# Fitting a nanobody to the surface of CheW

The binder covers a stretch of β-strands rich in hydrophobic side chains, bordered by helices and an arginine-bearing loop. This surface belongs to the target, the bacterial chemotaxis protein CheW.

Target sequence: MSEMSELKRRAADGQAASSEHDAQKGKYMTFKSGNEYFGLKIEYVSEIIQFQTITAIPETEDYIKGLINLRGKVIPVIDVRLRFKQEPFEYNDRTCIIVINVKSTMVGLIVEKIAEVVEIKEENILPPPTIGRMDKGQQKYVYGIGKVGDAVKLLLDPDKLLNDDDLSVAEQANDMILGEE

Starting nanobody: EVQLVESGGGLVRAGGSLRLSCAASLRTLNFLLTSMGWFRQDPGKEREFVAAIQPLVDLTSYPDSVKGRFTISKDNARNAVYLQMNNLKPEDTAVYYCAVSHKIHLRLENADYWGQGTQVTVSS

The two are predicted to dock like this:
């Protein structure tokens, strides 16, 4: 057994996982989309990558922009603004992709601008507003409104953001061997 | 190839302070997209997580053993992170290693590059 294999086993024992879980509690990665800031629980976030060329998938929803190669893994990417049925934005070299893990499936989220990680205590999370007070394109994905000082963050549920069909596409993509074929 | 250069180690009395530095040979964009931090190791033991930061979003993490005493910070202009260690205890004596990961949550298992280490010794 190599030293690296033993270290990986030790790291997976749960001591590191317990300490990491406590460190992630109540923390949200925030990003801008349109005129609003959104938050994702940091525990869903695996990495942030620079925008890269996307291979389109035929006959998919417009918000499913296609596939990227992330170090040999095939990751589908969705445009969060298009998922919200908003006007598209122009991608550039500052555009980032937030890679999330939802139900053991990796998906990339193209966002306009990544902001900061903030801590939001449960007492500062309000119910989402009723229909008509929030853009219908966003409403079904927001589970709460996080208050941070004088600002608010619209808190997203990734399970709602990615419906069963989206996750099926993502699972098929993640199972591909990104071939040199 | 990423090179990590640690500095700032040394000998200090219990209750004292030290500041470790780690500079990375990364382009600024790559520095912002990685997580970076510190592990420490006693002879014959496994490396222990000490602190991490993700510089783009300022995500920091610490184990309970150092929380409140150690603070990690960044300098994006120098592609560097710093570990301010206050109220040092003899059990903080170890070799401190800088590490970098492409993942947002730095862990022993996902560290891609390591520094050579710097000795910190805390005397009674």
């Amino acid at each position: 057994m190599s030293e690296m294999s033993e270290l990986k086993r030790r790291a997976a024992d749960g001591q590191a996982a317990s300490s990491e879980h406590d460190a992630q509690k109540g923390k949200y990665m925030t990003f801008k989309s349109g005129n609003e800031y959104f938050g994702l629980k940091i525990e869903y976030v695996s990495e942030i990558i620079q925008f890269q060329t996307i291979t389109a998938i035929p006959e998919t929803e417009d918000y499913i922009k296609g596939l990227i190669n992330l170090r040999g893994k095939v990751i589908p990417v969705i445009d969060v603004r298009l998922r919200f049925k908003q006007e598209p934005f122009e991608y550039n070299d500052r555009t980032c992709i937030i890679v999330i893990n939802v139900k053991s499936t990796m998906v990339g989220l193209i966002v306009e601008k990544i902001a900061e990680v903030v801590e939001i205590k449960e007492e500062n999370i309000l119910p989402p507003p009723t229909i008509g007070r929030m853009d219908k394109g966003q409403q079904k994905y927001v589970y709460g409104i996080g208050k941070v000082g004088d600002a608010v963050k619209l808190l997203l549920d990734p399970d709602k953001l990615l419906n069963d069909d989206d996750l099926s596409v993502a699972e098929q993509a993640n199972d591909m061997i990104l071939g040199e074929e | 190839e990423v090179q990590l250069v640690e500095s700032g180690g040394g000998l200090v009395r219990a209750g004292g302070s030290l500041r470790l530095s780690c500079a990375a040979s990364l382009r600024t964009l790559n520095f912002l997209l990685t997580s970076m931090g510190w592990f420490r190791q006693d002879p014959g033991k496994e490396r222990e997580f000490v602190a991490a930061i993700q510089p783009l979003v300022d995500l920091t993490s610490y184990p309970d053993s150092v929380k409140g005493r150690f603070t990690i910070s960044k300098d994006n202009a120098r592609n560097a992170v710093y570990l301010q260690m206050n109220n040092l205890k003899p059990e903080d004596t170890a070799v401190y290693y800088c590490a970098v990961s492409h993942k947002i949550h730095l862990r022993l298992e996902n560290a891609d590059y390591w520094g050579q280490g710097t000795q910190v010794t805390v005397s009674s």

Every structure and outcome here is a computed prediction, untested by experiment. Residues are numbered sequentially along each chain, not by an antibody scheme. Each trial edits the current lead, the best binder so far, in its binding loops (CDR1, CDR2 and CDR3).

## Q54H and I104L

Gln54 in CDR2 grazes the target's Ile48. Ile104 in CDR3 rests against the target's Val45 and Ser46, sharing a backbone hydrogen bond with the latter. How is predicted binding affected by Q54H with I104L?

Positively, and both edits carry forward. The pose shifts, and Leu104 keeps the hydrogen bond while packing against the target's Met29 and Val45. His54 still only grazes Ile48. Leucine may fit this hydrophobic patch better, but neither edit can be credited alone.

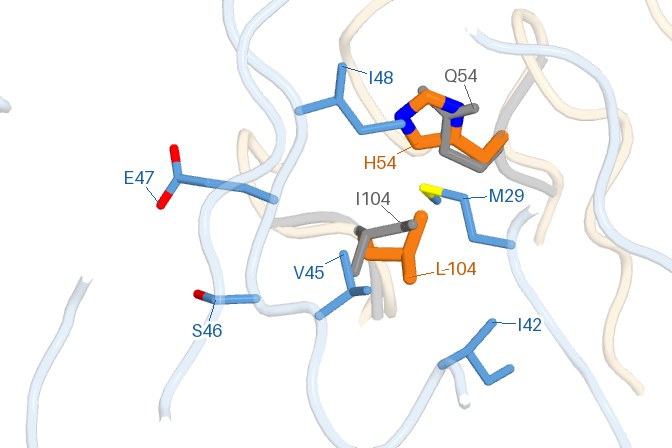
I104L and Q54H, with old side chains gray, new ones orange, and target residues including Met29, Val45 and Ile48 blue. The close-ups each come from a single predicted structure, whose polar contacts are dashed; the text counts only contacts that most of the models share.

## L56T

Leu56 in CDR2 lies against the target's Ile48. Is the L56T variant's predicted binding stronger or weaker?

Weaker, so leucine stays. The binder shifts, and Thr56 only brushes the target's Ile114 and Ala115. The shorter, more polar side chain probably gives up hydrophobic contact that nothing replaces.

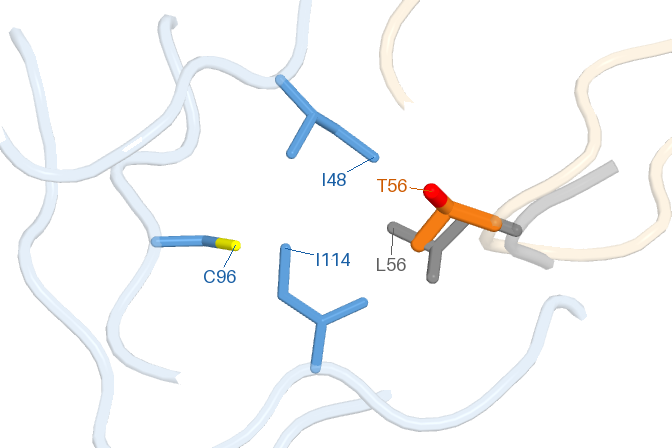
L56T beside the target's Ile48, Cys96 and Ile114.

## L59G and L108W

Leu59 in CDR2 covers the target's Ile42 and Val117, while Leu108 in CDR3 has no steady target contact. Are L59G and L108W likely to make the binder stickier?

No, it is predicted to be far less sticky, and both are dropped. No reliable bound arrangement emerges. Glycine removes a hydrophobic side chain and bulky tryptophan could disturb CDR3, so either may be responsible.

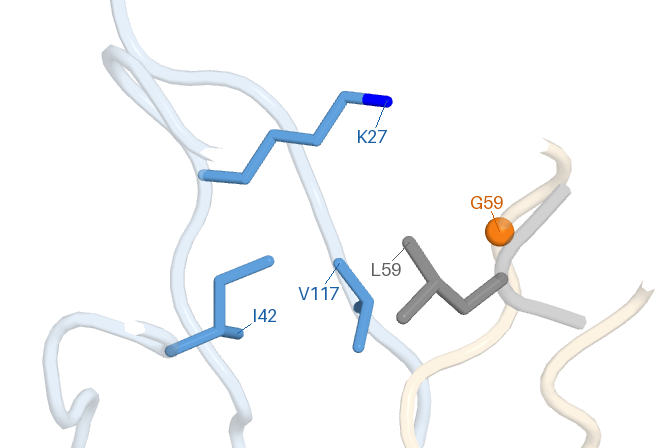
L59G laid onto the earlier pose, near the target's Lys27, Ile42 and Val117.

## L104D

The binder's Leu104 touches the target's Met29 and Val45 and bonds to the backbone of Ser46. How does L104D affect modelled binding?

Very negatively, so the current lead stands. The variant cannot be placed with confidence, probably because burying a charge among hydrophobic side chains is costly.

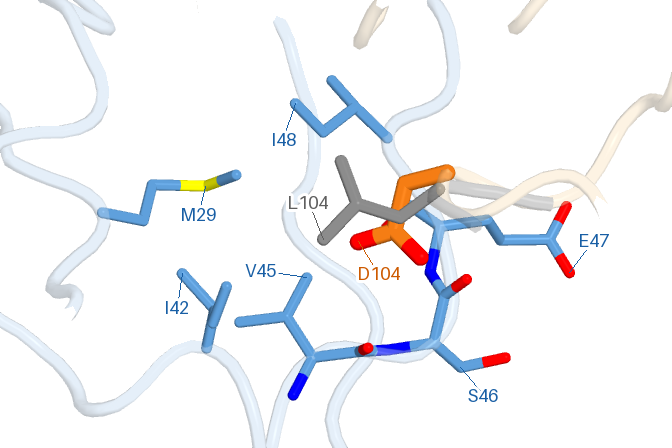
L104D laid onto the earlier pose, near the target's Met29, Val45 and Ser46.

## H105F

His105 in CDR3 sits against the target's helical residues Glu20, Gln24 and Ile42, and hydrogen-bonds to Gln24. Which word fits the predicted binding of H105F, stronger or weaker?

Stronger, and the edit is kept. In a shifted pose, Phe105 meets the target's Ala23, Gln24 and Ile42. A nonpolar ring seems to suit these neighbors enough to outweigh the lost hydrogen bond.

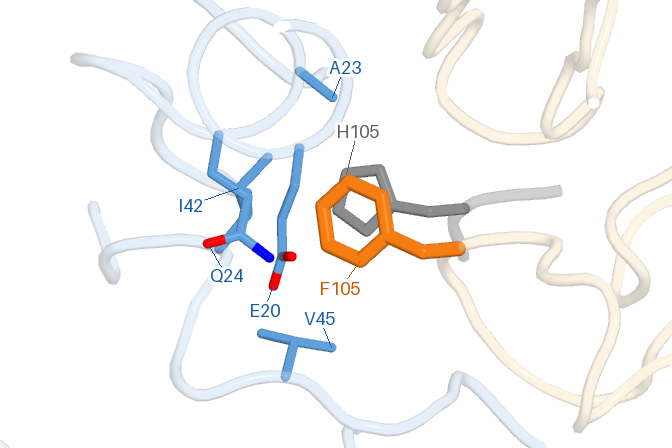
H105F with the target's Glu20, Ala23, Gln24 and Ile42.

## L56H and F105W

The binder's Leu56 now contacts the target's Ile48 and Ile114, and its Phe105 contacts Ala23, Gln24 and Ile42. Should L56H with F105W make it stickier?

No, it is expected to be much less sticky, and neither edit is kept. As the binder moves, His56 loses Ile48 and Trp105 loses Ala23. Histidine may be too polar, or tryptophan too large.

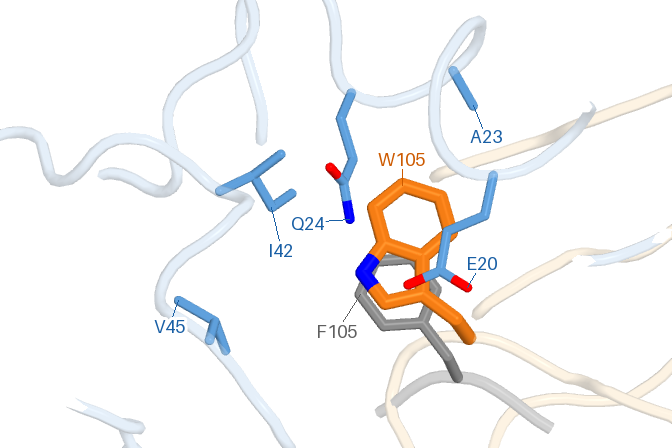
F105W with the target's Ala23, Gln24 and Ile42.

## T34V

Thr34 in CDR1 makes no lasting contact with CheW. What does T34V do to predicted binding?

It improves it, and valine joins the current lead. The pose changes, but Val34 has no steady target partner either, so the contacts do not explain the gain.

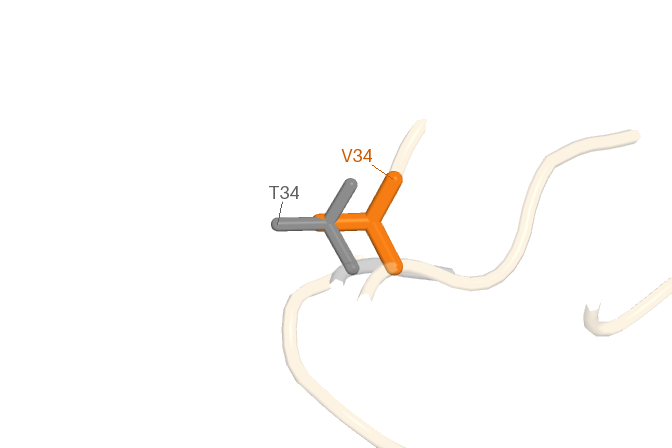
T34V, with no target residue close enough to draw.

## K103E and E109Y

In CDR3, Lys103 hydrogen-bonds to the target's Ser46 and forms a salt bridge with Glu47, close to the like-charged Arg71. The binder's Glu109 has no steady target contact. Is computed binding stronger or weaker with K103E and E109Y?

Far weaker, so both are discarded. Glu103 only skims Ser46 and Glu47, while Tyr109 reaches the target's Ala12. Turning a salt bridge into a pair of negative charges is a plausible cause, though the tyrosine may contribute.

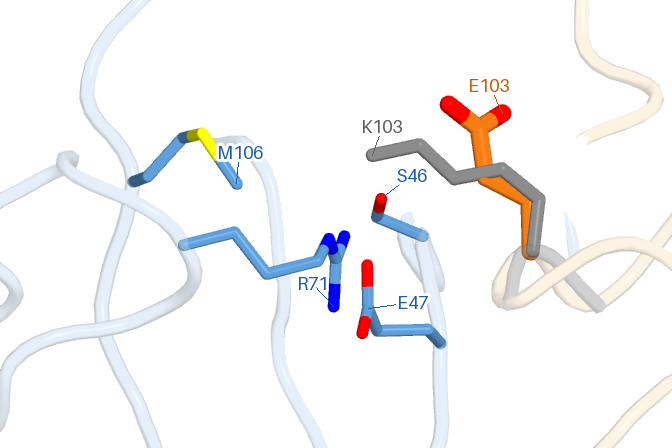
K103E near the target's Ser46, Glu47 and Arg71.

## H102K

His102 in CDR3 leans on Arg71, in a target loop, and hydrogen-bonds to it. Is H102K likely to make the binder stickier?

No, it is predicted to be less sticky, and histidine stays. Lys102 still lies against Arg71, bringing two positive charges together. That repulsion probably outweighs what the binder's Val57 gains in the shifted pose: contact with the target's Met29 and a backbone hydrogen bond to Val117.

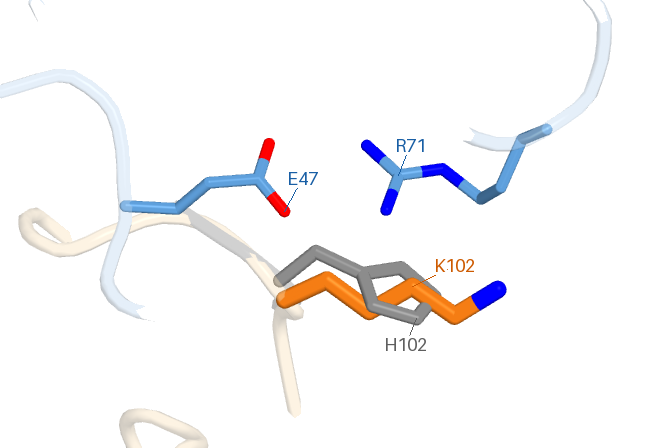
H102K beside the target's Glu47 and Arg71.

## V57Y

Val57 in CDR2 rests on the target's Val117. How is predicted binding affected by V57Y?

Very negatively, so valine remains. Tyr57 finds no steady contact, and the binder moves: its Leu56 leaves the target's Ile48 and Ile114, and its Leu59 leaves Ile42. New contacts from the binder's Tyr62 and Pro63 to the target's Ser19 and Gln15 do not compensate. The ring is probably too big to fit against this strand.

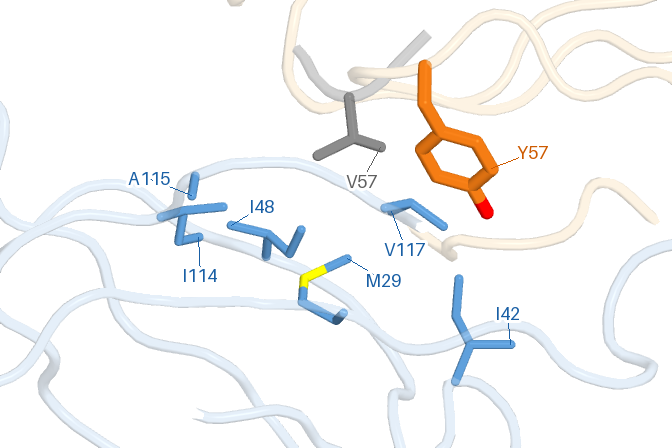
V57Y with the target's Met29, Ile114 and Val117.

## H102Y

The binder's His102 still touches and hydrogen-bonds to the target's Arg71. Would you expect stronger or weaker binding from H102Y?

Neither; the prediction is about equal, and the current lead stands. In a shifted pose, Tyr102 lies against Arg71 without the hydrogen bond, suggesting that an uncharged ring is enough here.

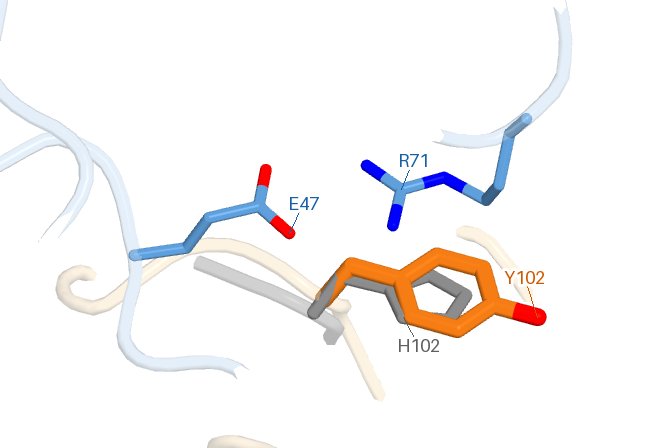
H102Y beside the target's Glu47 and Arg71.

## N30Q

Asn30 in CDR1 lightly touches the target's Gln50. Is N30Q likely to add stickiness?

No, it is predicted to reduce it, and asparagine stays. The longer Gln30 has no steady target contact, though losing so faint a touch hardly explains the result.

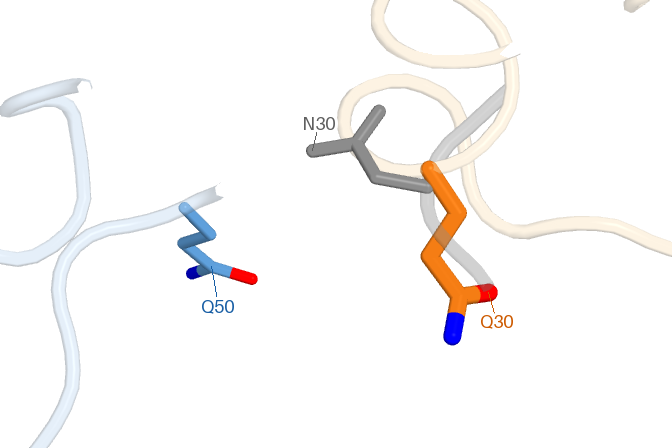
N30Q near the target's Gln50.

## L56K and L104F

The binder's Leu56 lies on the target's Ile48 and Ile114. Its Leu104 meets Met29 and Val45 and bonds to the Ser46 backbone. How do L56K and L104F affect modelled binding?

Positively, and both carry forward. The pose shifts, with Lys56 keeping only Ile114. Phe104 retains leucine's contacts and adds the target's Ile42 and Ile48. The ring may fill the patch more fully and cover what position 56 gives up, but the two effects are not separated.

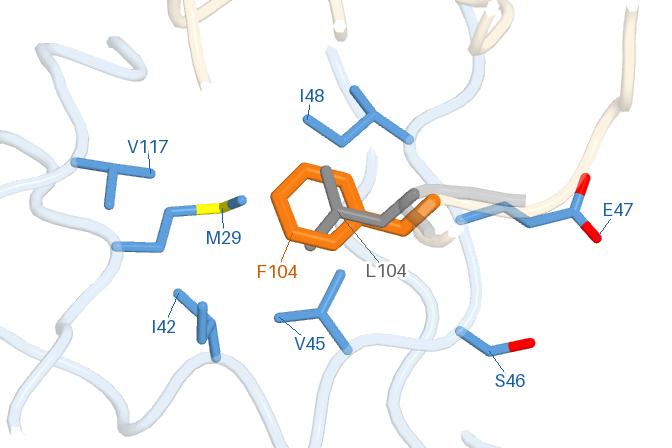
L104F among the target's Met29, Ile42, Val45 and Ile48.

## L59R and F104E

The binder's Leu59 now just brushes the target's Lys27, Ile42 and Val117, while its Phe104 spans Met29, Ile42, Val45 and Ile48. Do L59R and F104E make predicted binding stronger or weaker?

Much weaker, and both are dropped. No dependable pose is found. As with aspartate earlier, a charge at 104 probably suits the hydrophobic patch poorly, and the arginine may add to the harm.

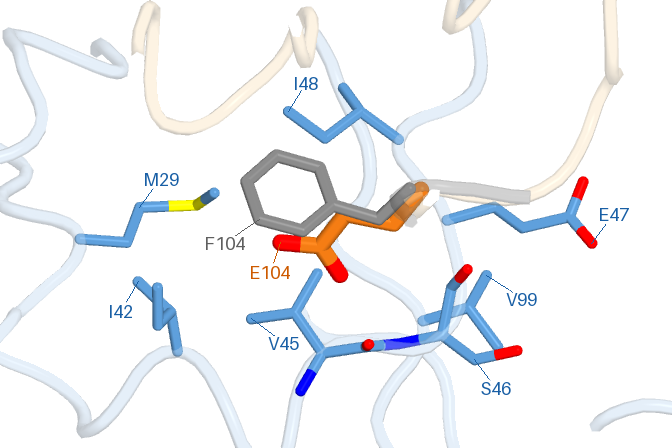
F104E laid onto the earlier pose, among the target's Met29, Ile42, Val45 and Ile48.

## V57Q and K103F

The binder's Val57 contacts the target's Glu116 and Val117, and its Lys103 bonds with Ser46 and Glu47. Are V57Q and K103F likely to make it stickier?

No, it is computed to be far less sticky, so neither is kept. In a shifted pose, Gln57 keeps valine's partners, but Phe103 merely grazes the target's Ser46, Glu47 and Arg71. The lost salt bridge and hydrogen bond are likely causes, although glutamine cannot be ruled out.

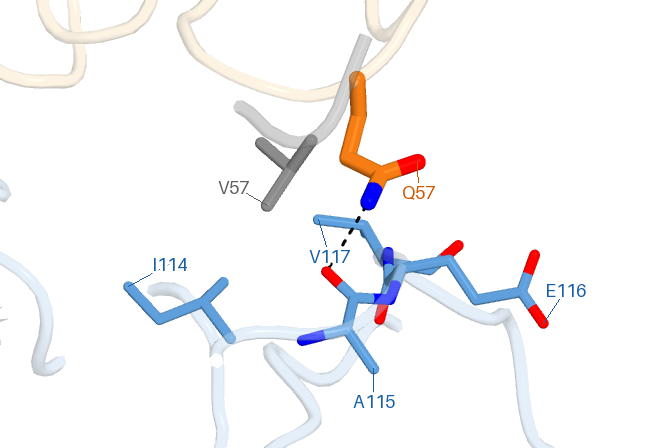
V57Q beside the target's Glu116 and Val117.

## T60V

Thr60 in CDR2 has no stable contact with the target. How does T60V affect predicted binding?

It doesn't, really, and threonine stays. Val60 makes no steady contact either, so this similarly sized side chain probably leaves the interface undisturbed.

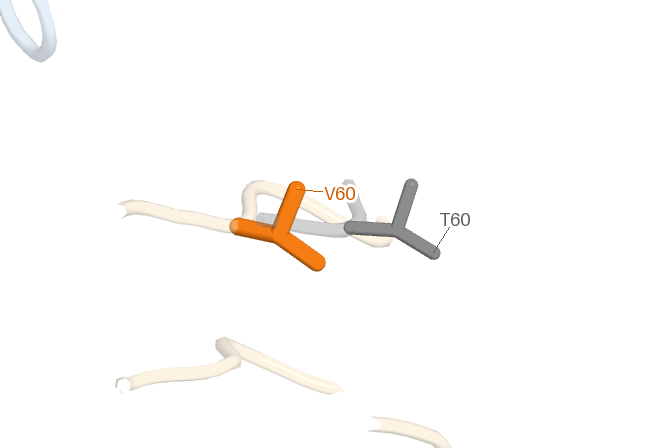
T60V, with no target residue near enough to show.

## L33R

Leu33 in CDR1 lies along the target's strand residues Ile48, Ile49 and Gln50. Is the expected binding of L33R stronger or weaker?

Far weaker, so leucine remains. The variant has no trustworthy placement, perhaps because a long, charged side chain is a poor partner for two isoleucines.

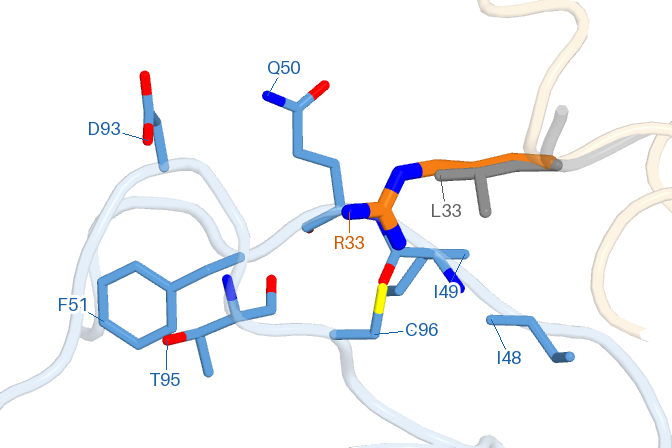
L33R laid onto the earlier pose, by the target's Ile48, Ile49 and Gln50.

## V57H and H102D

The binder's Val57 rests on the target's Glu116 and Val117, and its His102 on Arg71. Should V57H with H102D make it stickier?

No, it is predicted to be much less sticky, and the current lead stands. With no reliable pose, contacts cannot explain why. Aspartate could in principle attract Arg71, but losing the ring at 102 or adding bulk at 57 may cost more.

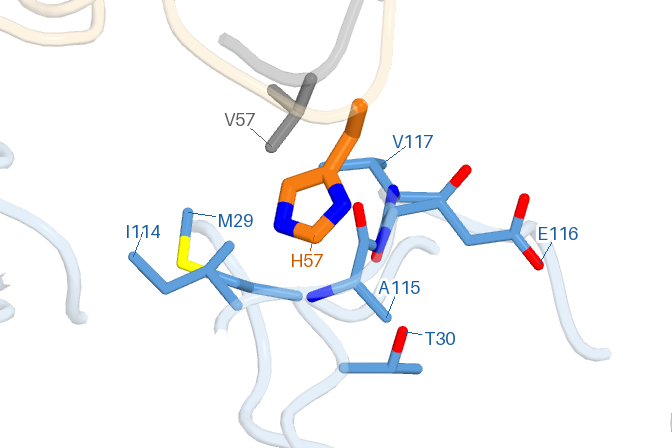
V57H laid onto the earlier pose, near the target's Met29, Glu116 and Val117.

## What CheW wants from a binder

The best design overall carries T34V, Q54H, L56K, I104F and H105F. It is predicted to bind far better than the start, with a confidently modelled interface.

Final sequence: EVQLVESGGGLVRAGGSLRLSCAASLRTLNFLLVSMGWFRQDPGKEREFVAAIHPKVDLTSYPDSVKGRFTISKDNARNAVYLQMNNLKPEDTAVYYCAVSHKFFLRLENADYWGQGTQVTVSS

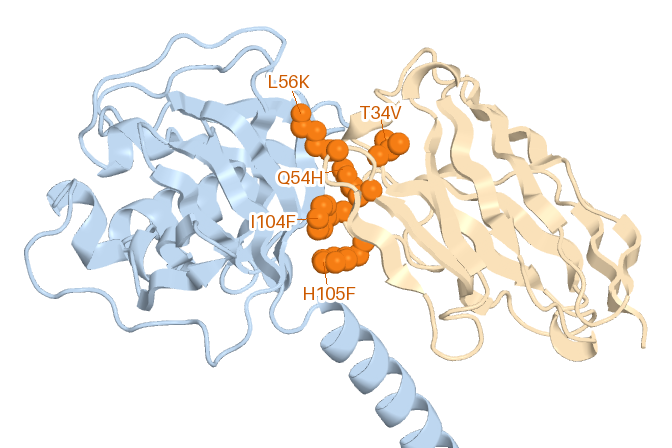
The final complex, with CheW pale blue, the binder pale orange, and side chains that differ from the start as orange spheres.

The predictions favor a hydrophobic center in the binder's CDR3. Phe104 covers the target's Met29, Ile42, Val45 and Ile48 and bonds to the Ser46 backbone, while Phe105 meets Gln24 and Ile42. Around this center they favor an uncharged ring at 102 against the target's Arg71, and lysine at 103 for the salt bridge to Glu47. The binder's Arg107, never edited, pairs with the target's Glu20.

In the other loops, the predictions favor leucine at 33 along the target's Ile48 to Gln50, and compact valine at 57 against Glu116 and Val117. Position 56 seems to need a long side chain reaching the target's Ile114, though lysine is seen only alongside Phe104. Valine at 34 and asparagine at 30 are also preferred, for unclear reasons.

The predictions argue against a negative charge at 104, arginine at 33, lysine at 102, threonine at 56 and a bulky ring at 57. Tryptophan at 105 and replacement of the binder's Leu59 or Lys103 also look risky, though that evidence comes only from paired edits.